# Shaping a minibinder for ArsR

This site on the bacterial regulatory protein ArsR mixes greasy side chains with hydroxyls and charges, spread over helices, strands and a loop. A binder must cover the nonpolar surface while compensating polar groups for the water it displaces.

Target sequence: MQMEERLAKIFKALAHPIRVKIVEKLSEGEKCVCELLEFVEYSQPNLSQHLKILKEAGIIEHRKIGQNIHYRIKNDIIKNILFGAKDLILQIHEFERM

Starting binder, 93 residues: GEEEAERLIEELEDEFYEQLAIIKHNMRKKGKDSNDPEVKEAVRKLVEAIFEEAKELGLSKEEREELGRRIKEDMEDPELLEVVRETIREVLQ

Predicted starting complex, target first:
Amino acid sequence: MQMEERLAKIFKALAHPIRVKIVEKLSEGEKCVCELLEFVEYSQPNLSQHLKILKEAGIIEHRKIGQNIHYRIKNDIIKNILFGAKDLILQIHEFERM
Amino acid sequence: GEEEAERLIEELEDEFYEQLAIIKHNMRKKGKDSNDPEVKEAVRKLVEAIFEEAKELGLSKEEREELGRRIKEDMEDPELLEVVRETIREVLQ
Repeated sequence: MQMEERLAKIFKALAHPIRVKIVEKLSEGEKCVCELLEFVEYSQPNLSQHLKILKEAGIIEHRKIGQNIHYRIKNDIIKNILFGAKDLILQIHEFERM
Repeated sequence: GEEEAERLIEELEDEFYEQLAIIKHNMRKKGKDSNDPEVKEAVRKLVEAIFEEAKELGLSKEEREELGRRIKEDMEDPELLEVVRETIREVLQ
């Protein structure tokens, strides 16, 4: 698989507001599915699909603790990608105010 | 082989508990309990989907029985335990 296709998979996984919110929430630390369900604003039946997309892209991973499923950031580098995107957004706003 | 079957059983078990957490969340939000027909139907469909996926992944009958045994014995949620146990028994027959 070419590097561009691998990069596209990462960005496609982040191309949804709910998935960005999930990654930001998990950046605070490992969370159980129950915590994520309370956090997600609109579509609880879709939470599992959002988690699957993020997991298949290699952004998050799960583990079972007792009979509860927990998710966490697989590699903290994803935080730098989100930070860079937020910084870009702020620069766009600064330019627009000039 | 045994290592692949073990991995698949663990993944299916993890999927089961993730989906069960969603059912429990929806049940509580709607003020329902495990006796509600809608809740029982959701649990039945989840169990059926898990075991159909197990077949599609190539798990033997013995391996699917082991999956069912793990779920029934490991499950600690009394609210849904009997519904889950009954449904697993039915799908393994």

Every structure and outcome here is computed, so treat each as a plausible guess rather than a measurement.

Each step alters the parent, the best design so far. Substituted positions belong to the binder, and the partners they contact belong to the target.

## Step 1

Problem: What follows from E to A at position 13, D to E at 14, E to Q at 18 and K to Y at 29? E13 pairs with target K64, D14 hydrogen-bonds to H62, E18 bonds to S48 and Y71, and K29 grazes Q44.

Solution: Predicted binding is far weaker, so the parent stays. No reliable pose emerges; losing the K64 salt bridge may contribute.

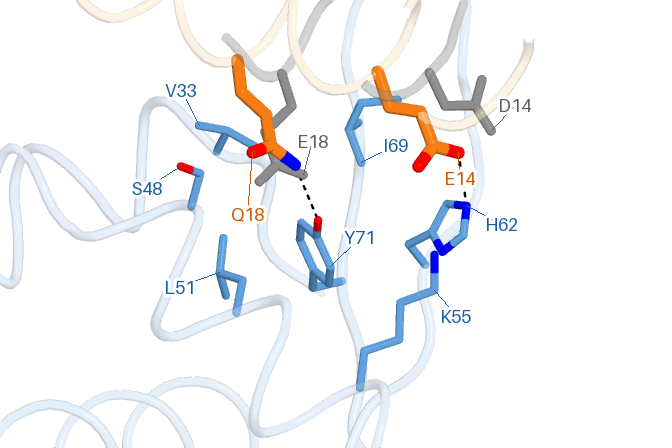
Substitutions E to Q at 18 and D to E at 14 (old gray, new orange) near target S48, H62 and Y71 (blue). Throughout, dashed lines are the polar contacts of just the one model drawn; only those that persist from model to model count as bonds in the text.

## Step 2

Problem: How do D to G at position 14, A to D at 21 and N to D at 26 fare? D14 contacts target H62 and I69, A21 brushes V33 and L37, and N26 grazes Q44.

Solution: They are predicted to be very damaging and are dropped. Placement is uncertain, but glycine can destabilize helices, and aspartate probably suits position 21's greasy neighbors poorly.

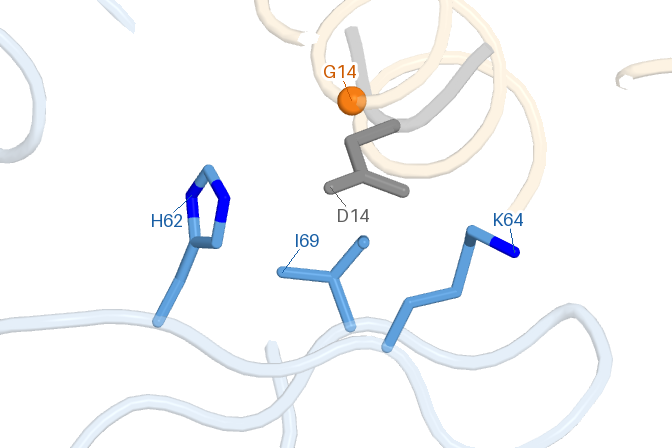
D to G at 14, near target H62, K64 and I69.

## Step 3

Problem: What about D to E at position 14, E to D at 18 and K to I at 29? D14 bonds to target H62, E18 to S48 and Y71, and K29 skims Q44.

Solution: Predicted affinity decreases sharply, and the parent stands. The variant finds no dependable pose. Both acids keep their charge, so their reach may matter.

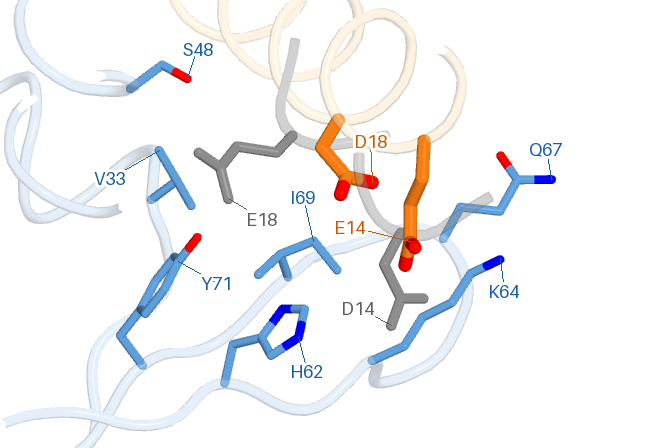
E to D at 18 and D to E at 14, near target S48, H62 and Y71.

## Step 4

Problem: What comes of Y to K at position 17, E to R at 18 and H to N at 25? Y17 rests against target K64, Q67 and I69, E18 against V33, I69 and Y71, and H25 against L37 and E38.

Solution: The variant is predicted to bind much more weakly and is discarded. Its pose is unresolved, though target K64 could repel the added positive charge.

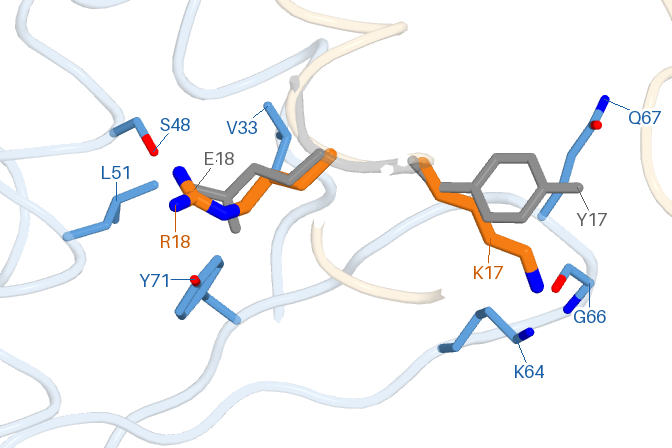
E to R at 18 and Y to K at 17, overlaid on the parent's pose near target K64 and Y71.

## Step 5

Problem: What do E to Q at position 18, L to Y at 20 and I to L at 88 do? E18 bonds to target S48 and Y71; the others lack steady contacts.

Solution: Predicted binding is stronger, making this the parent. Q18 keeps both hydrogen bonds, Y20 grazes Q67, L88 stays clear, and binder R28 gains a salt bridge to E38. A neutral amide may be cheaper to bury than an acid, although it did not rescue step 1.

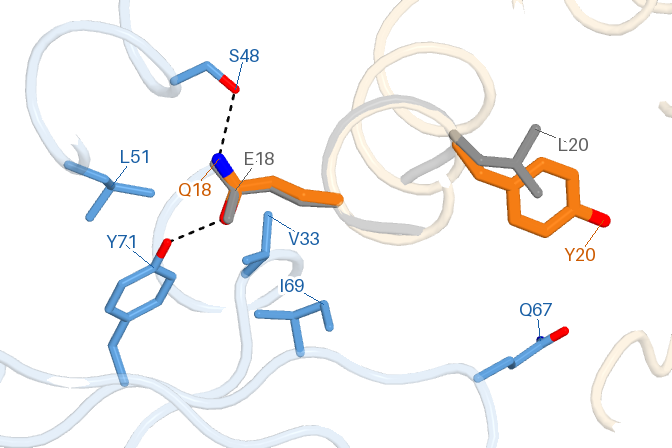
E to Q at 18 and L to Y at 20, near target S48, Q67 and Y71.

## Step 6

Problem: How do Y to F at position 17, R to Y at 28, D to E at 74 and E to L at 76 compare? Y17 covers target K64, Q67 and I69, R28 pairs with E38, D74 with K64, and E76 makes a backbone hydrogen bond with Q67.

Solution: The set is predicted to be highly damaging and is dropped. F17 and E74 keep their partners, so the lost E38 bridge and Q67 bond are likelier causes.

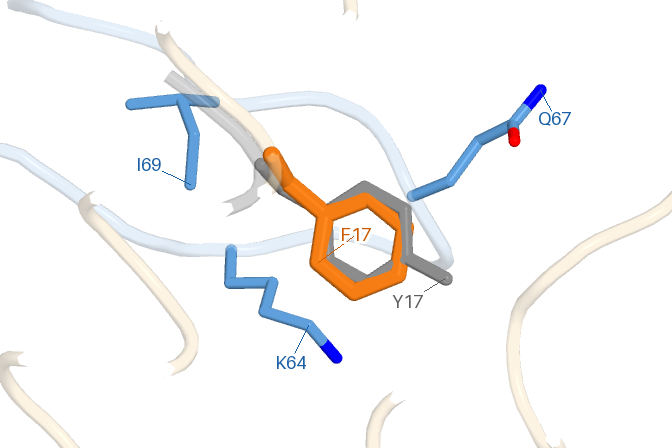
Y to F at 17, near target K64, Q67 and I69.

## Step 7

Problem: What follows from D to I at position 14, Y to S at 20, I to W at 22 and M to N at 75? D14 bonds to target H62, I22 touches L37, and Y20 and M75 brush Q67.

Solution: Predicted affinity decreases greatly; the parent remains. W22 additionally reaches S43, Q44 and P45, but this apparently cannot offset losing the H62 bond and binder R28's salt bridge.

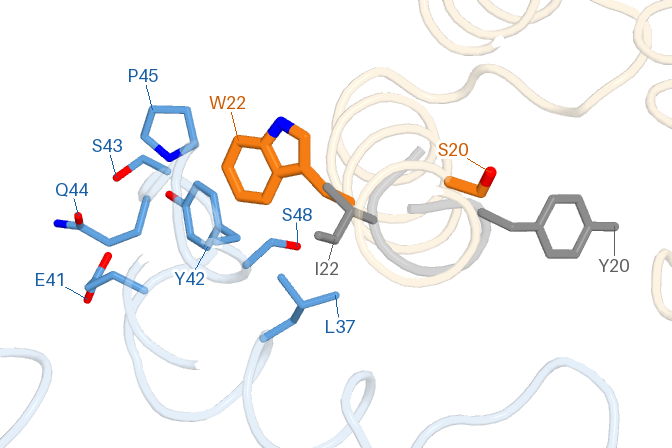
I to W at 22 and Y to S at 20, near target L37, S43, Q44 and P45.

## Step 8

Problem: What about Q to E at position 19, A to I at 21, H to F at 25 and N to H at 26? Q19 bonds to target S48, A21 skims V33 and L37, H25 meets L37 and E38, and N26 has no steady partner.

Solution: This variant is predicted to bind more tightly and becomes the parent. I21 nestles against V33, N68 and I69, while E19 and F25 preserve the earlier contacts. Binder E76 gains a bond to Q67, though R28 loses its bridge. Fuller nonpolar packing plausibly helps.

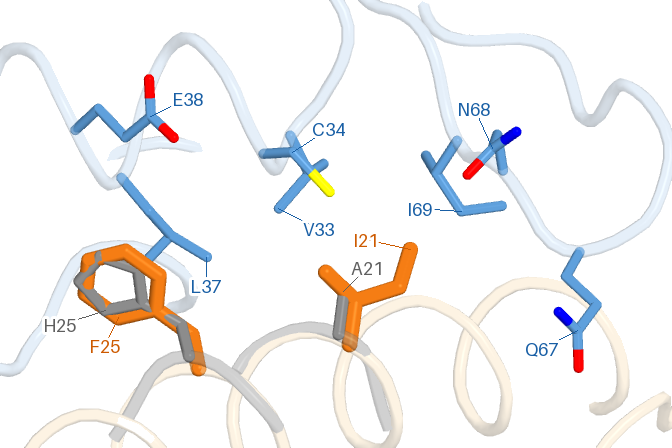
A to I at 21 and H to F at 25, near target V33, L37, N68 and I69.

## Step 9

Problem: How do Y to L at position 17, E to Y at 19 and F to V at 25 fare? Y17 covers target K64, Q67 and I69, E19 bonds to S48, and F25 meets L37 and E38.

Solution: Predicted binding is much weaker, so nothing carries forward. L17 retains its partners, but Y19 loses the S48 bond and V25 misses E38; either loss could matter.

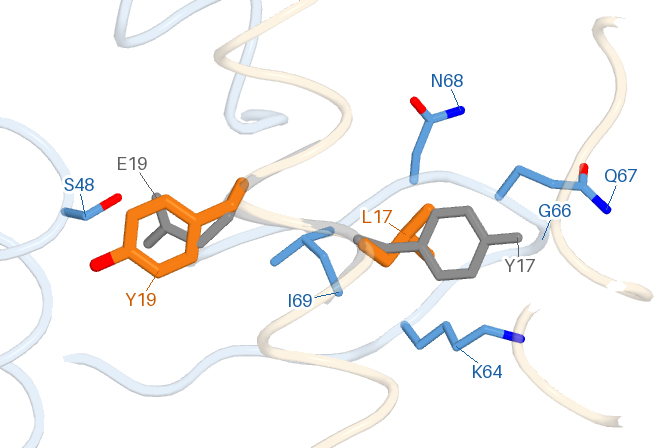
Y to L at 17 and E to Y at 19, near target S48, K64 and I69.

## Step 10

Problem: What comes of E to Q at position 13, D to T at 74 and M to A at 75? Both acids pair with target K64, and M75 grazes Q67.

Solution: The substitutions are predicted to be severely damaging, and the parent stays. No convincing pose appears, perhaps because K64 loses both salt-bridge partners.

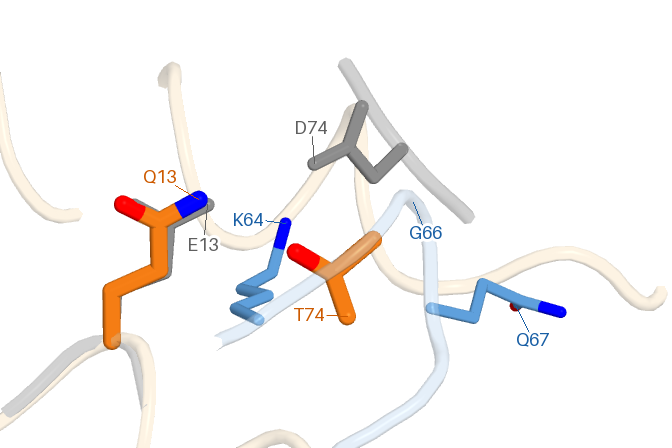
D to T at 74 and E to Q at 13, overlaid on the parent's pose near target K64.

## Step 11

Problem: What do D to Q at position 14, Q to I at 18 and E to T at 19 do? D14 bonds to target H62, Q18 to S48 and Y71, and E19 to S48.

Solution: Predicted affinity decreases steeply, and the set is discarded. Q14 still bonds to H62, but I18 and T19 leave the S48 and Y71 hydroxyls without their former partners, a likely cost.

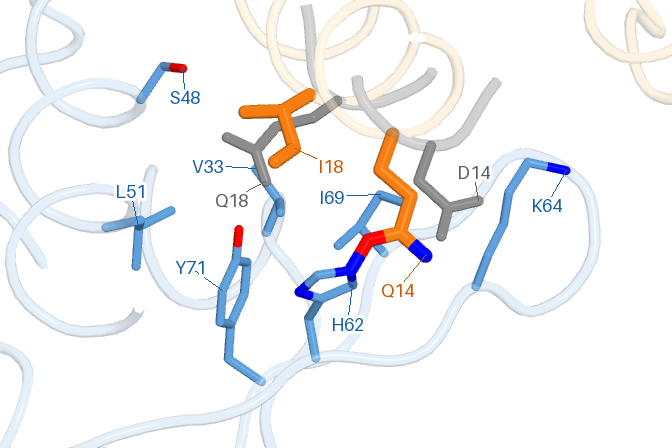
Q to I at 18 and D to Q at 14, near target S48, H62 and Y71.

## Step 12

Problem: How do Y to V at position 17, D to N at 36 and E to K at 76 compare? Y17 covers target K64, Q67 and I69, D36 lacks steady contacts, and E76 bonds to Q67.

Solution: The set is predicted to be advantageous and gives the new parent. V17 keeps all three partners, while K76 touches Q67 without bonding. Binder Q18 gains I69 but loses its S48 bond, and I21 loses I69. These contacts do not explain the gain.

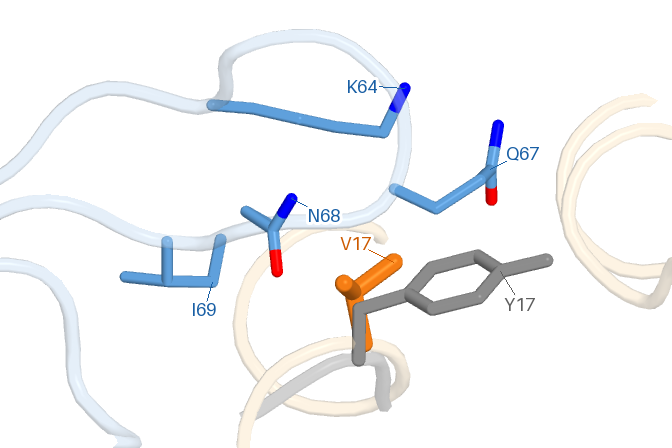
Y to V at 17, near target K64, Q67 and I69.

## Step 13

Problem: What follows from E to R at position 19, I to A at 22 and F to Y at 25? E19 bonds to target S48, while I22 and F25 lean on L37.

Solution: The variant is predicted to bind far more weakly, so the parent stands. Its placement is unreliable; alanine may uncover L37, and arginine may fit poorly beside S48.

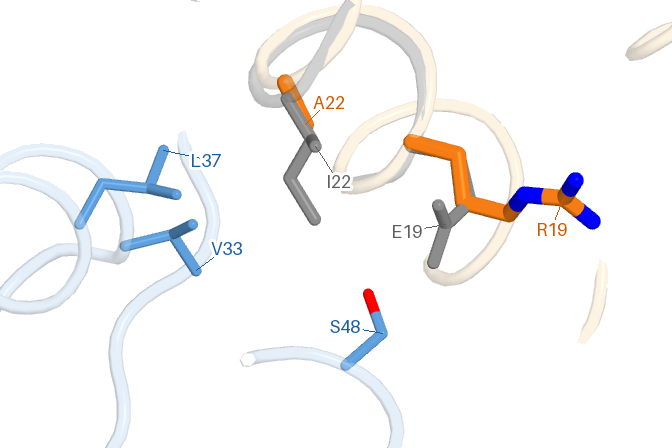
E to R at 19 and I to A at 22, overlaid on the parent's pose near target L37 and S48.

## Step 14

Problem: What about D to W at position 14, V to E at 17, H to K at 26 and K to M at 29? D14 bonds to target H62, V17 covers K64, Q67 and I69, H26 lacks steady contacts, and K29 brushes Y42.

Solution: Predicted binding is far weaker, and the variant is dropped. W14 bonds to Y71 instead of H62. E17 pairs with K64 but abandons Q67 and I69, and binder E13 loses its bridge. Bulky tryptophan may shift the helix.

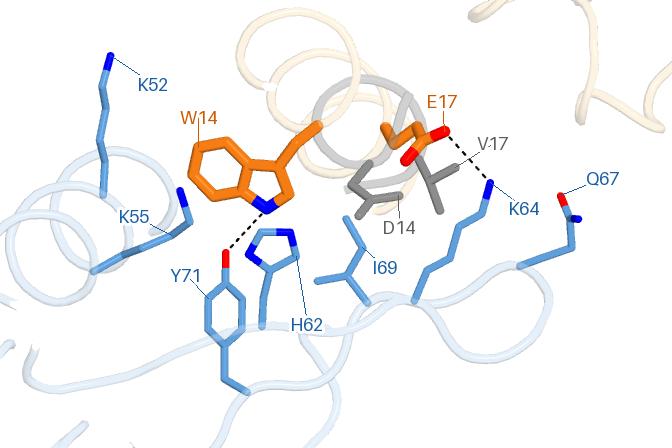
D to W at 14 and V to E at 17, near target H62, K64 and Y71.

## Step 15

Problem: How do D to S at position 14, E to D at 19 and F to Q at 25 fare? D14 contacts target H62, K64 and I69, E19 bonds to S48, and F25 meets L37 and E38.

Solution: Predicted affinity decreases markedly; the parent remains. The H62 and S48 bonds survive, but S14 misses K64 and I69, and Q25 puts a polar group by L37. Poorer packing may be responsible.

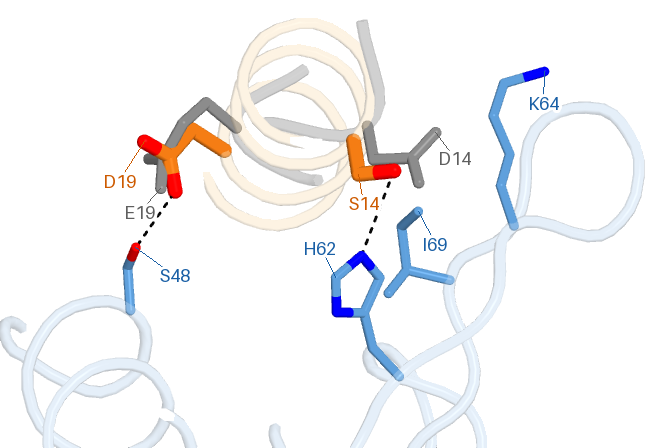
D to S at 14 and E to D at 19, near target S48, H62 and I69.

## Step 16

Problem: What comes of V to F at position 17, Q to E at 18 and D to E at 74? V17 covers target K64, Q67 and I69, Q18 bonds to Y71, and D74 pairs with K64.

Solution: The combination is predicted to be very damaging and is dropped. No trustworthy pose emerges. Each new residue made contacts in an earlier design, so the cause is unclear.

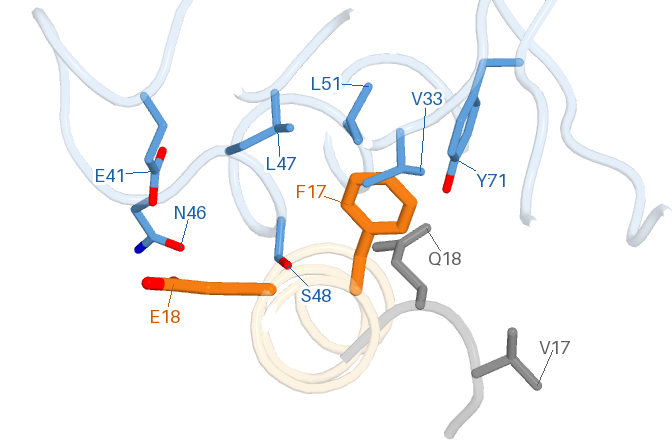
Q to E at 18 and V to F at 17, overlaid on the parent's pose near target V33, S48 and Y71.

## What this target wants

The best design comes from step 12 and also carries the substitutions of steps 5 and 8. Its predicted binding is far stronger than the starting binder's, with a confidently modelled interface.

Final binder: GEEEAERLIEELEDEFVQEYIIIKFHMRKKGKDSNNPEVKEAVRKLVEAIFEEAKELGLSKEEREELGRRIKEDMKDPELLEVVRETLREVLQ

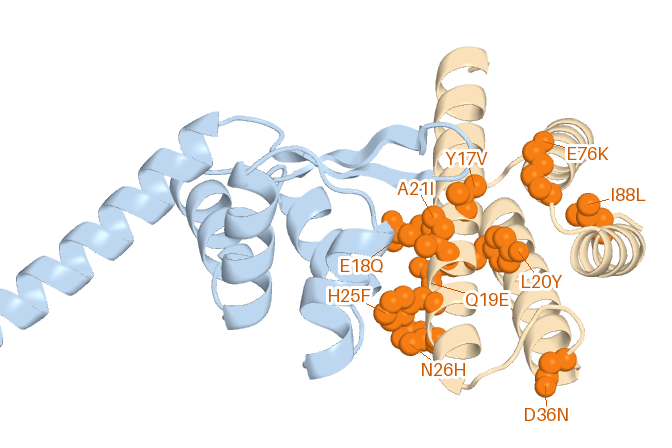
The final complex, with the target pale blue, the binder pale orange and side chains that differ from the start as orange spheres.

Substitutions always came in groups, so individual preferences are inferences. The binder's first helix carries most of the interface. The predictions favor acids at positions 13 and 74 around target K64, aspartate at 14 for H62, glutamine at 18 for Y71, and glutamate at 19 for S48. Binder E11 adds a salt bridge to target K55.

They also favor nonpolar cover: valine at 17 against target K64, Q67 and I69, isoleucine at 21 against V33, and isoleucine at 22 with phenylalanine at 25 over L37. They argue against neutralizing K64's partners, replacing the aspartate at 14, giving up hydrogen bonding at 18 and 19, or putting small or polar side chains over the greasy patch.